Biochemist: The target is a bacterial FMN-binding domain protein.

Target sequence: MRYAGLLLLVCGWMLAPAGRAQDQVFLTPEEALAEVFPEGRYFQHDTLRFSPEELEAAKQALRRTEPLDSMLVVTRVYNAEGQFLGYAVITEELGKHRPITFIVGVRPDFSVEKVAVMVYRESHGGQVRLPRFLYQYRGKTLRDPIQTHRDIVNVSGATISVNSLNRGIKKVLYFVTTHYQKHPPQLTYHPN

Starting minibinder: DRERLERLLEDLERSLPRLERMLERRRSAPDADAPHARRAIEALREMIARVRSALARGGAGADEARAIYLAGLNHLAVLGPPRGIYVGDTDVR

Predicted starting complex, target first:
């Protein structure tokens, strides 16, 4: 006696949305890294860990009260010829209510190469992802204000998100600059 | 923030078979990239274990969960299509 197996495992997975209704994923982590360093071939992670004293010094230098994580993962990026291209950091800052996830590419001279928004989780202010806004950060360093209504032109209806990006970009510049000035990276990667 | 750690875990676990196939392809070529592929697989497994541990602890601190989430995103960034090669991790204090 044989039972005819009712096979049909239904495709329930298709009913789940890719994300929450207000979450907009613009770039995956892979796409984000390629966006800021398209010539990247070899990647070295450095996990930077900060003491409470270092975090307090950073808050004072950045003139911020918002929390700072005690750990930052930095990706050192090298091209196919093994030449150092710079640093990539995926990070986030709180927007109005939810975090904005973005990548900062930093040149070997500690200036911004490129910024790209990866995930935006607010109903308003998503215009901060547009390339014509984000290119303003190119070439900025810690010596620049990176401040709305000074050297960063605001986007109407997005001031909180612009301020959050400014804060996060300055954070990345601060930690990358202060660490790697003391601990210069290898400028050449030799795969063999 | 359990939900985004769970999605991160799914993405990390999905990447593992891809890296294993890349390692298999490199076995038929000069061995230049095979050590890097093995290190990438080891790093991915460690990251998966770290995310699983954080989920099991029930979010044992918002700051730790965020740090693990962001570390996971940085790992995913280098584990994509066979353009990039992860060469290692340095833990700096």
């Amino acid at each position: 006696m044989r039972y005819a197996g009712l096979l049909l495992l239904v495709c329930g997975w298709m009913l789940a949305p890719a994300g929450r209704a207000q979450d907009q994923v613009f770039l995956t982590p892979e796409e984000a890294l390629a966006e800021v360093f398209p010539e990247g071939r070899y990647f070295q992670h450095d996990t930077l860990r900060f003491s409470p004293e270092e975090l307090e010094a950073a808050k004072q230098a950045l003139r911020r009260t918002e929390p700072l994580d005690s750990m930052l993962v930095v990706t050192r990026v090298y091209n196919a010829e093994g030449q150092f291209l710079g640093y990539a950091v995926i990070t986030e800052e709180l927007g109005k209510h939810r975090p904005i996830t973005f990548i900062v590419g930093v040149r070997p001279d500690f200036s911004v190469e490129k910024v790209a928004v990866m995930v935006y989780r607010e109903s308003h202010g998503g215009q901060v992802r547009l390339p014509r806004f984000l290119y303003q950060y190119r070439g900025k360093t810690l010596r620049d204000p990176i401040q709305t209504h000074r050297d960063i032109v605001n986007v109407s209806g997005a001031t909180i998100s612009v301020n959050s990006l400014n804060r996060g970009i300055k954070k990345v510049l601060y930690f990358v600059t202060t660490h790697y000035q003391k601990h210069p990276p290898q400028l050449t990667y030799h795969p063999n | 923030d359990r939900e985004r750690l769970e999605r991160l875990l799914e993405d990390l676990e999905r990447s593992l078979p891809r890296l294993e196939r890349m390692l298999e392809r490199r076995r038929s070529a000069p061995d230049a990239d095979a050590p890097h592929a093995r290190r990438a697989i080891e790093a991915l497994r460690e990251m998966i274990a770290r995310v699983r541990s954080a989920l099991a602890r029930g979010g044992a601190g918002a700051d730790e969960a965020r740090a693990i989430y962001l570390a996971g995103l940085n790992h995913l960034a280098v584990l994509g299509p066979p353009r990039g090669i992860y060469v290692g991790d340095t833990d700096v204090r």

Structural biologist: The structures and binding effects here are all computed, not measured, and may be mistaken.

Biochemist: What does D89S do in the binder's C-terminal strand?

Structural biologist: Predicted affinity rises, so this design becomes the parent. Asp89 lay against target His45 and hydrogen-bonded to target Thr47, whereas serine has no lasting partner. Binder Arg4 picks up target Pro67, but the contacts don't really explain the gain.

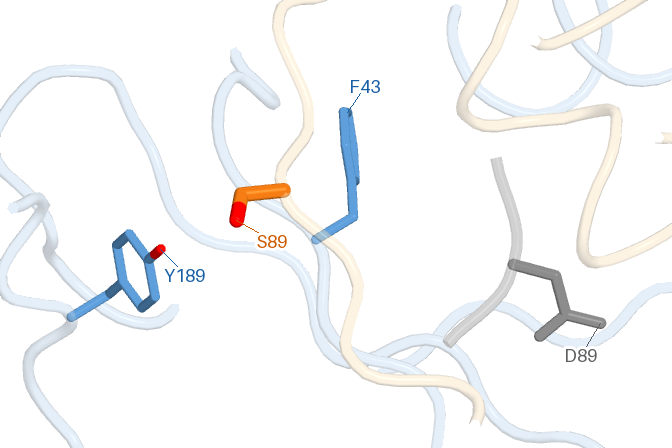
D89S near target Phe43 and Tyr189, with the old side chain gray, the new one orange and target residues blue. Each close-up shows one of several predicted models, with close polar atoms joined by dashes; the text follows the consensus of the predictions, so the two can differ.

Biochemist: And R4L in helix 1, R66H in helix 3, and R83H and I85V in the loop?

Structural biologist: Computed binding goes down sharply. Arg66 formed salt bridges with target Asp69 and Glu92; the shorter, mostly neutral histidine manages only a hydrogen bond to Asp69. Leu4 lets go of target Pro67. These losses may outweigh the backbone hydrogen bonds that His83 and Val85 gain with target Arg41.

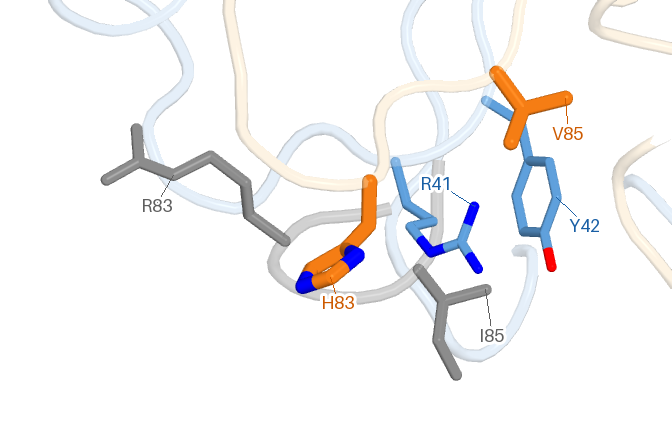
R83H and I85V beside target Arg41 and Tyr42.

Biochemist: What about S15Y, N74L, A77V and I85R?

Structural biologist: That design falls far behind, with no reliable predicted pose. In helix 3, Asn74 hydrogen-bonded to the backbone of target Ile90, which a leucine side chain cannot do. Ala77 sat against target Pro29 and Leu33, where branched valine might not fit. Ser15 and Ile85 made only glancing contact, but no substitution can be singled out.

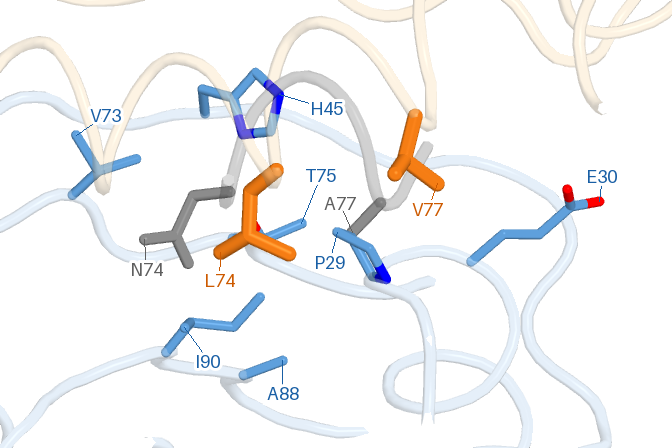
N74L and A77V among target Pro29, His45, Val73 and Ile90.

Biochemist: Back in the strand, how does S89P fare?

Structural biologist: It is predicted to weaken binding. Serine had no steady contact, and proline just grazes target Gln44 and His45. Proline restricts the backbone and lacks an amide hydrogen, so it probably suits this strand poorly.

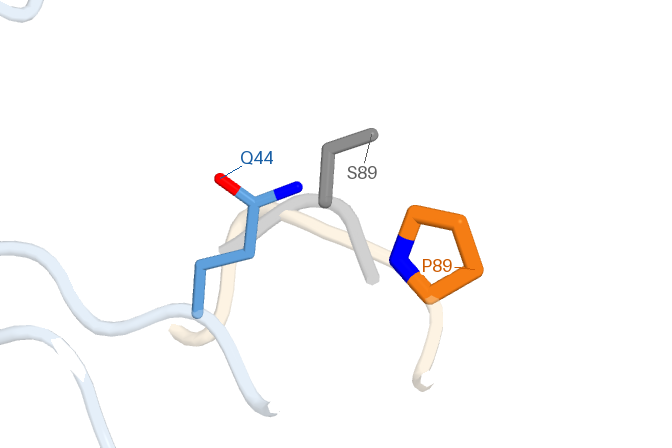
S89P near target Gln44.

Biochemist: Suppose we take E6K, D11Y and R18Q in helix 1, with G84A in the loop.

Structural biologist: The design comes out ahead in the prediction, and all four carry forward. Asp11 had a salt bridge to target Arg98 and touched target Pro99. Tyr11 instead packs against target Glu92, Pro99 and Arg121 and hydrogen-bonds to both charged residues, a good use of a ring with a polar tip. Gln18 removes a positive charge near target Arg121, Ala84 adds a methyl against target Phe43, and position 6 stays out of contact. How the credit divides is unknown.

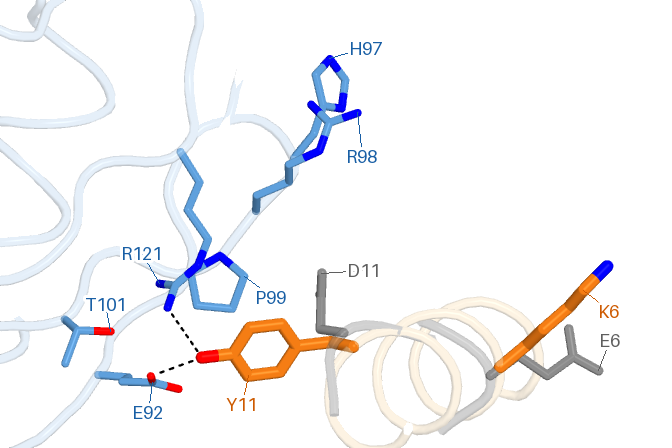
D11Y and E6K, with target Glu92, Arg98, Pro99 and Arg121.

Biochemist: What happens with D63S in helix 3?

Structural biologist: Predicted affinity falls. Asp63 only brushed target Asp69, and serine has no stable contact. Elsewhere, binder Arg4 leaves target Pro67 and binder His75 leaves target Val73, so the cost may be indirect.

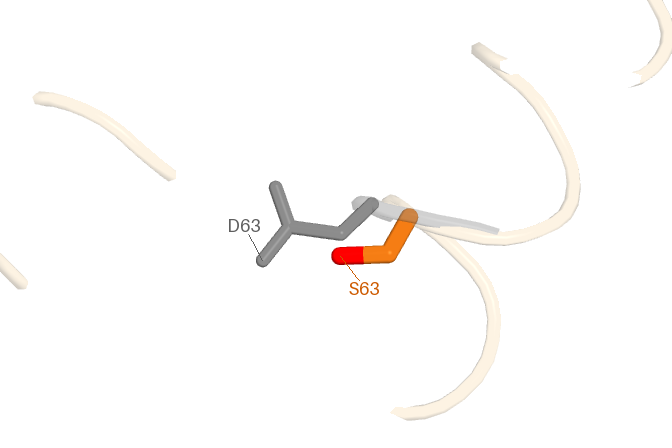
D63S, with no target residue close enough to draw.

Biochemist: How about R66Q, L76E, A77G and V92A?

Structural biologist: Together they are predicted to be severely damaging, and the complex can't be modelled with confidence. Glutamine cannot keep Arg66's salt bridges to target Asp69 and Glu92. Glu76 brings charge where leucine met target Pro29, Gly77 removes the methyl facing target Leu33, and Ala92 shrinks the side chain resting on target Leu48 and His179. Any of these could matter.

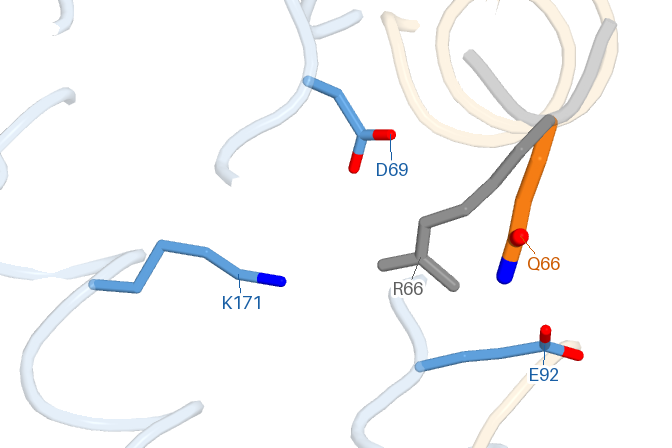
R66Q laid onto the parent's pose, with target Asp69, Glu92 and Lys171.

Biochemist: And Q18R with N74Q?

Structural biologist: Computed binding drops steeply. Locally, Gln74 keeps asparagine's contacts and extends to target Thr75, Ala88 and Val89, while Arg18, like the glutamine before it, has no regular partner. But the binder shifts, and its Tyr11 loses target Glu92. That could be the cost, though either substitution might cause it.

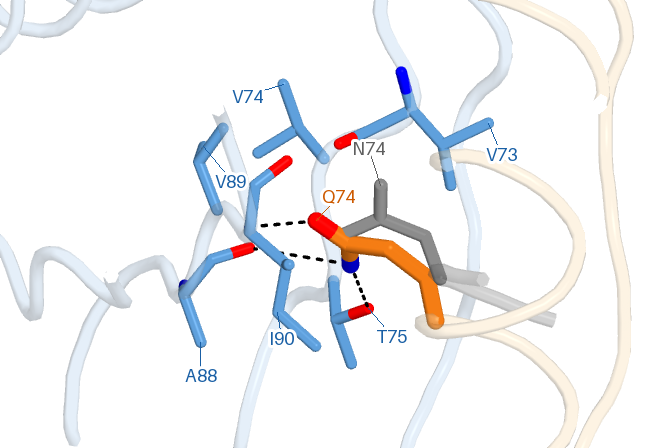
N74Q beside target Thr75, Ala88, Val89 and Ile90.

Biochemist: What does V78Y do in helix 3?

Structural biologist: It comes out behind in the prediction. Tyrosine lies against target Phe43 and His45, just as valine did, but binder Asn74 loses its backbone hydrogen bond to that histidine. The larger ring may nudge the helix out of place.

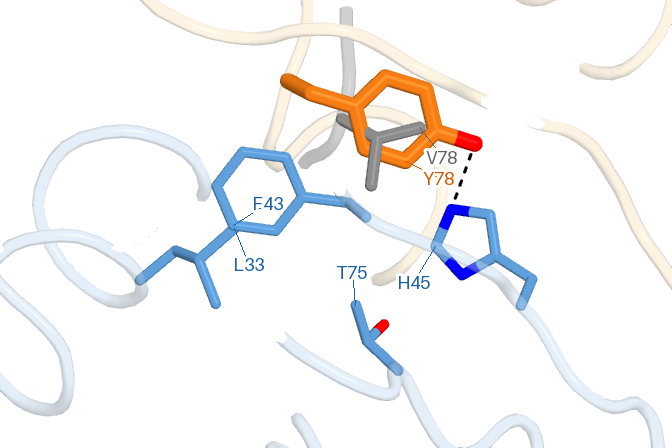
V78Y with target Leu33, Phe43 and His45.

Biochemist: Take R50Q in helix 2, with A67L, L76D and Y86F.

Structural biologist: Predicted affinity falls a long way. Gln50 removes a like charge near target Arg49, and the others keep their neighbors: target Asp69 and Met71 for Leu67, target Pro29 for Asp76, and target His45 for Phe86. However, binder Tyr11 and Arg66 each lose a hydrogen bond. Extra bulk at 67 or a carboxylate against nonpolar Pro29 could be responsible.

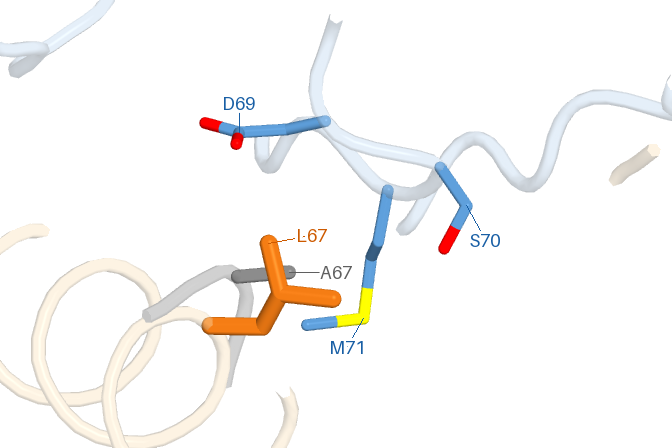
A67L beside target Asp69, Ser70 and Met71.

Biochemist: What of Y11H, Y69E, A71L and L76F?

Structural biologist: The design lands far behind, without a dependable predicted pose. Histidine may be too short to link target Glu92 and Arg121 as Tyr11 did, and Glu69 adds negative charge where tyrosine skimmed that glutamate. Leu71 and Phe76 could crowd target Val73 and Pro29, respectively. These possibilities can't be separated.

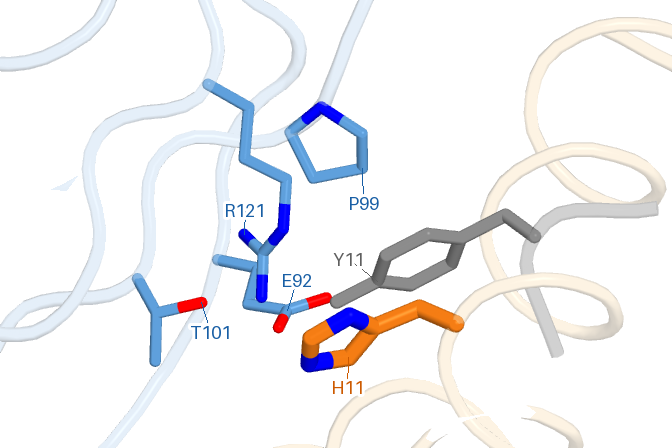
Y11H laid onto the parent's pose, with target Glu92, Pro99 and Arg121.

Biochemist: And N74Q paired with H75L?

Structural biologist: That is predicted to strengthen binding, and it becomes the parent. The longer Gln74 keeps the hydrogen bond to target Ile90's backbone, adds others to target Thr75 and the backbone of target Val73, and touches target Val89. Leu75 trades histidine's hydrogen bond with target His45 for packing alone. Binder Val78 now reaches target Leu33, although binder Arg66 releases target Glu92. Since Gln74 fared poorly in the prediction alongside Arg18, its value seems to depend on context.

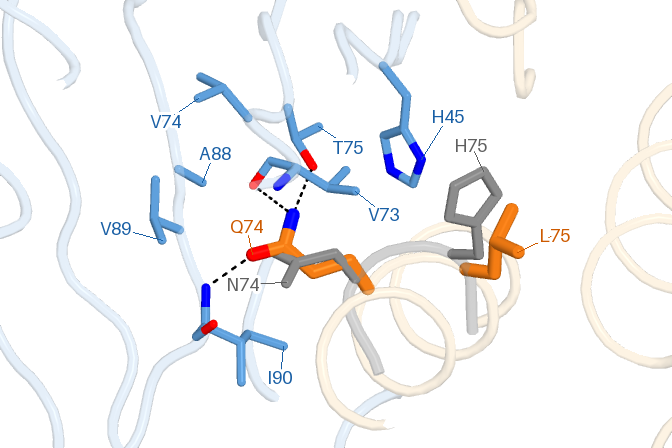
N74Q and H75L with target His45, Val73, Thr75 and Ile90.

Biochemist: How do Y11F and A77E fare?

Structural biologist: They are predicted to be very damaging, leaving no trustworthy pose. Phenylalanine lacks the hydroxyl that Tyr11 offered to target Glu92 and Arg121. Glu77 puts a long, charged side chain where alanine nestled against target Pro29 and Leu33. Either might be enough.

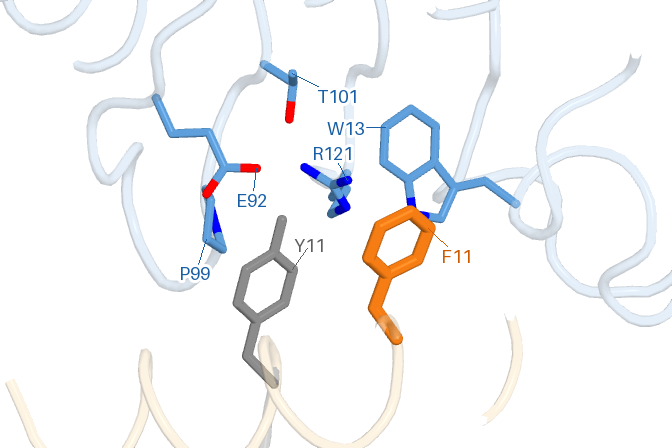
Y11F laid onto the parent's pose, with target Glu92, Pro99 and Arg121.

Biochemist: What about R26N in helix 1?

Structural biologist: Computed binding goes down. Neither side chain holds on to the target, yet the pose moves, and binder Met22, Leu76 and Val78 lose target Pro29, Glu30 and Leu33, respectively. Asparagine is a poorer helix former, which may unsettle the binder.

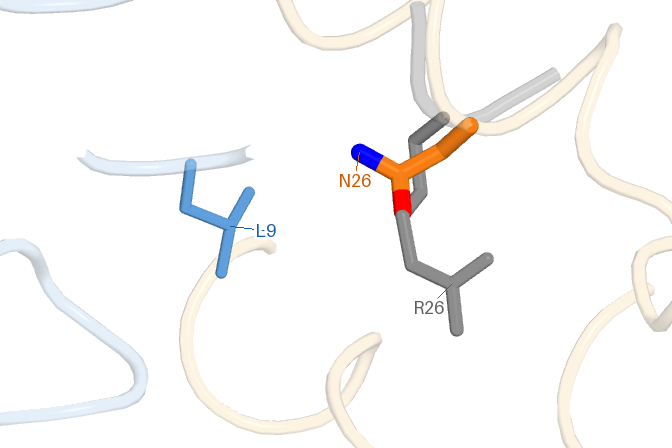
R26N near target Leu9.

Biochemist: And P82K in the loop?

Structural biologist: It is predicted to weaken binding. Proline hardly met target Arg41, and lysine hardly meets target Met1. The same packing against target Pro29, Glu30 and Leu33 disappears, so proline's rigidity may help position the binder.

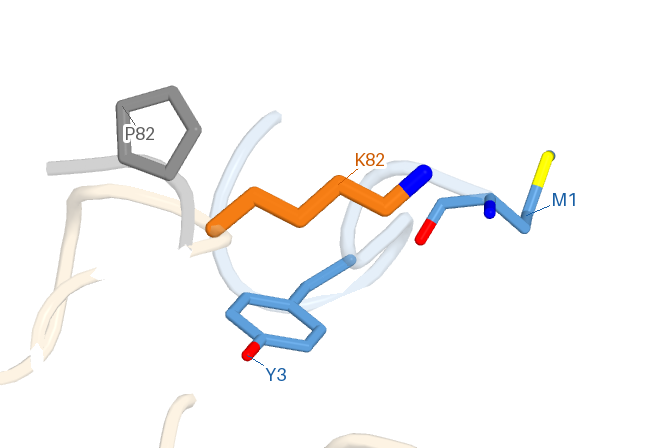
P82K near target Met1 and Tyr3.

Biochemist: What do R4L, A67E, V87Y and D91N do?

Structural biologist: Predicted affinity plunges. Val87 packed against target Tyr42, Phe43, Gln44 and Tyr189 and paired with Phe43's backbone; tyrosine scarcely makes contact. Neutral Asn91 forfeits the salt bridge to target Arg49, though Glu67 makes one, and Leu4 swaps target Pro67 for Leu94. A loosened hold on the target's strand is a plausible cause.

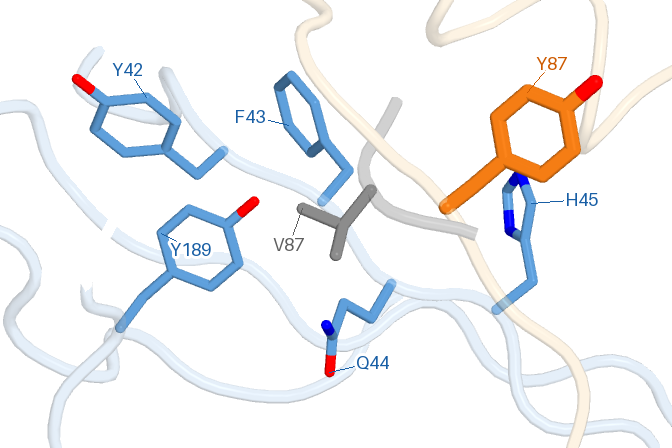
V87Y with target Tyr42, Phe43, Gln44 and Tyr189.

Biochemist: And R93W at the C terminus?

Structural biologist: It comes out far behind in the prediction. Arginine only grazed target Arg49, and tryptophan finds no steady partner. The binder shifts, its Gln74 losing the backbone hydrogen bond to target His45, but the local contacts don't say why.

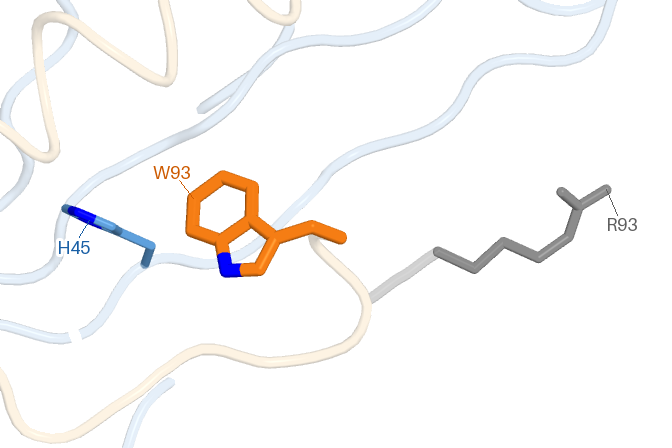
R93W with target His45.

Biochemist: Which design is best overall?

Structural biologist: The one carrying E6K, D11Y, R18Q, N74Q, H75L, G84A and D89S. It is far ahead of the start in the prediction, with a confidently modelled interface.

Final sequence: DRERLKRLLEYLERSLPQLERMLERRRSAPDADAPHARRAIEALREMIARVRSALARGGAGADEARAIYLAGLQLLAVLGPPRAIYVGSTDVR

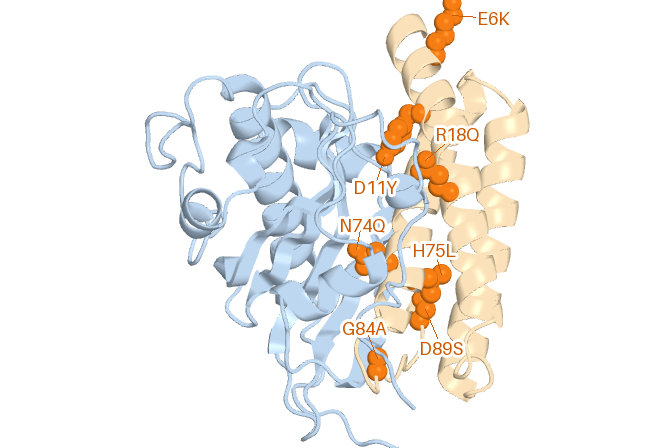
The whole final complex, with the target pale blue, the binder pale orange and side chains that differ from the start as orange spheres.

Biochemist: So what does this target want from a binder?

Structural biologist: The predictions favor a segment, binder residues 85 to 92, that pairs backbone to backbone with the target strand from Arg41 to Arg49. It works with compact valines at 87 and 92, serine at 89, and an aspartate at 91 facing target Arg49.

On binder helix 3, they favor Arg66 against target Asp69 and an amide at 74 that reaches target Ile90's backbone, best as glutamine alongside Leu75. Nonpolar Leu76, Ala77 and Val78 cover target Pro29, Leu33 and Phe43. On helix 1, Tyr11 supplies both packing and hydrogen bonds at target Glu92, Pro99 and Arg121.

They disfavor proline at binder position 89, tyrosine at 78 and tryptophan at 93. Acids at 76 or 77 and replacements for Tyr11 also look risky, though those only appear in combinations. Finally, the predictions favor keeping binder Arg26, Asp63 and Pro82, even though they have little or no contact with the target.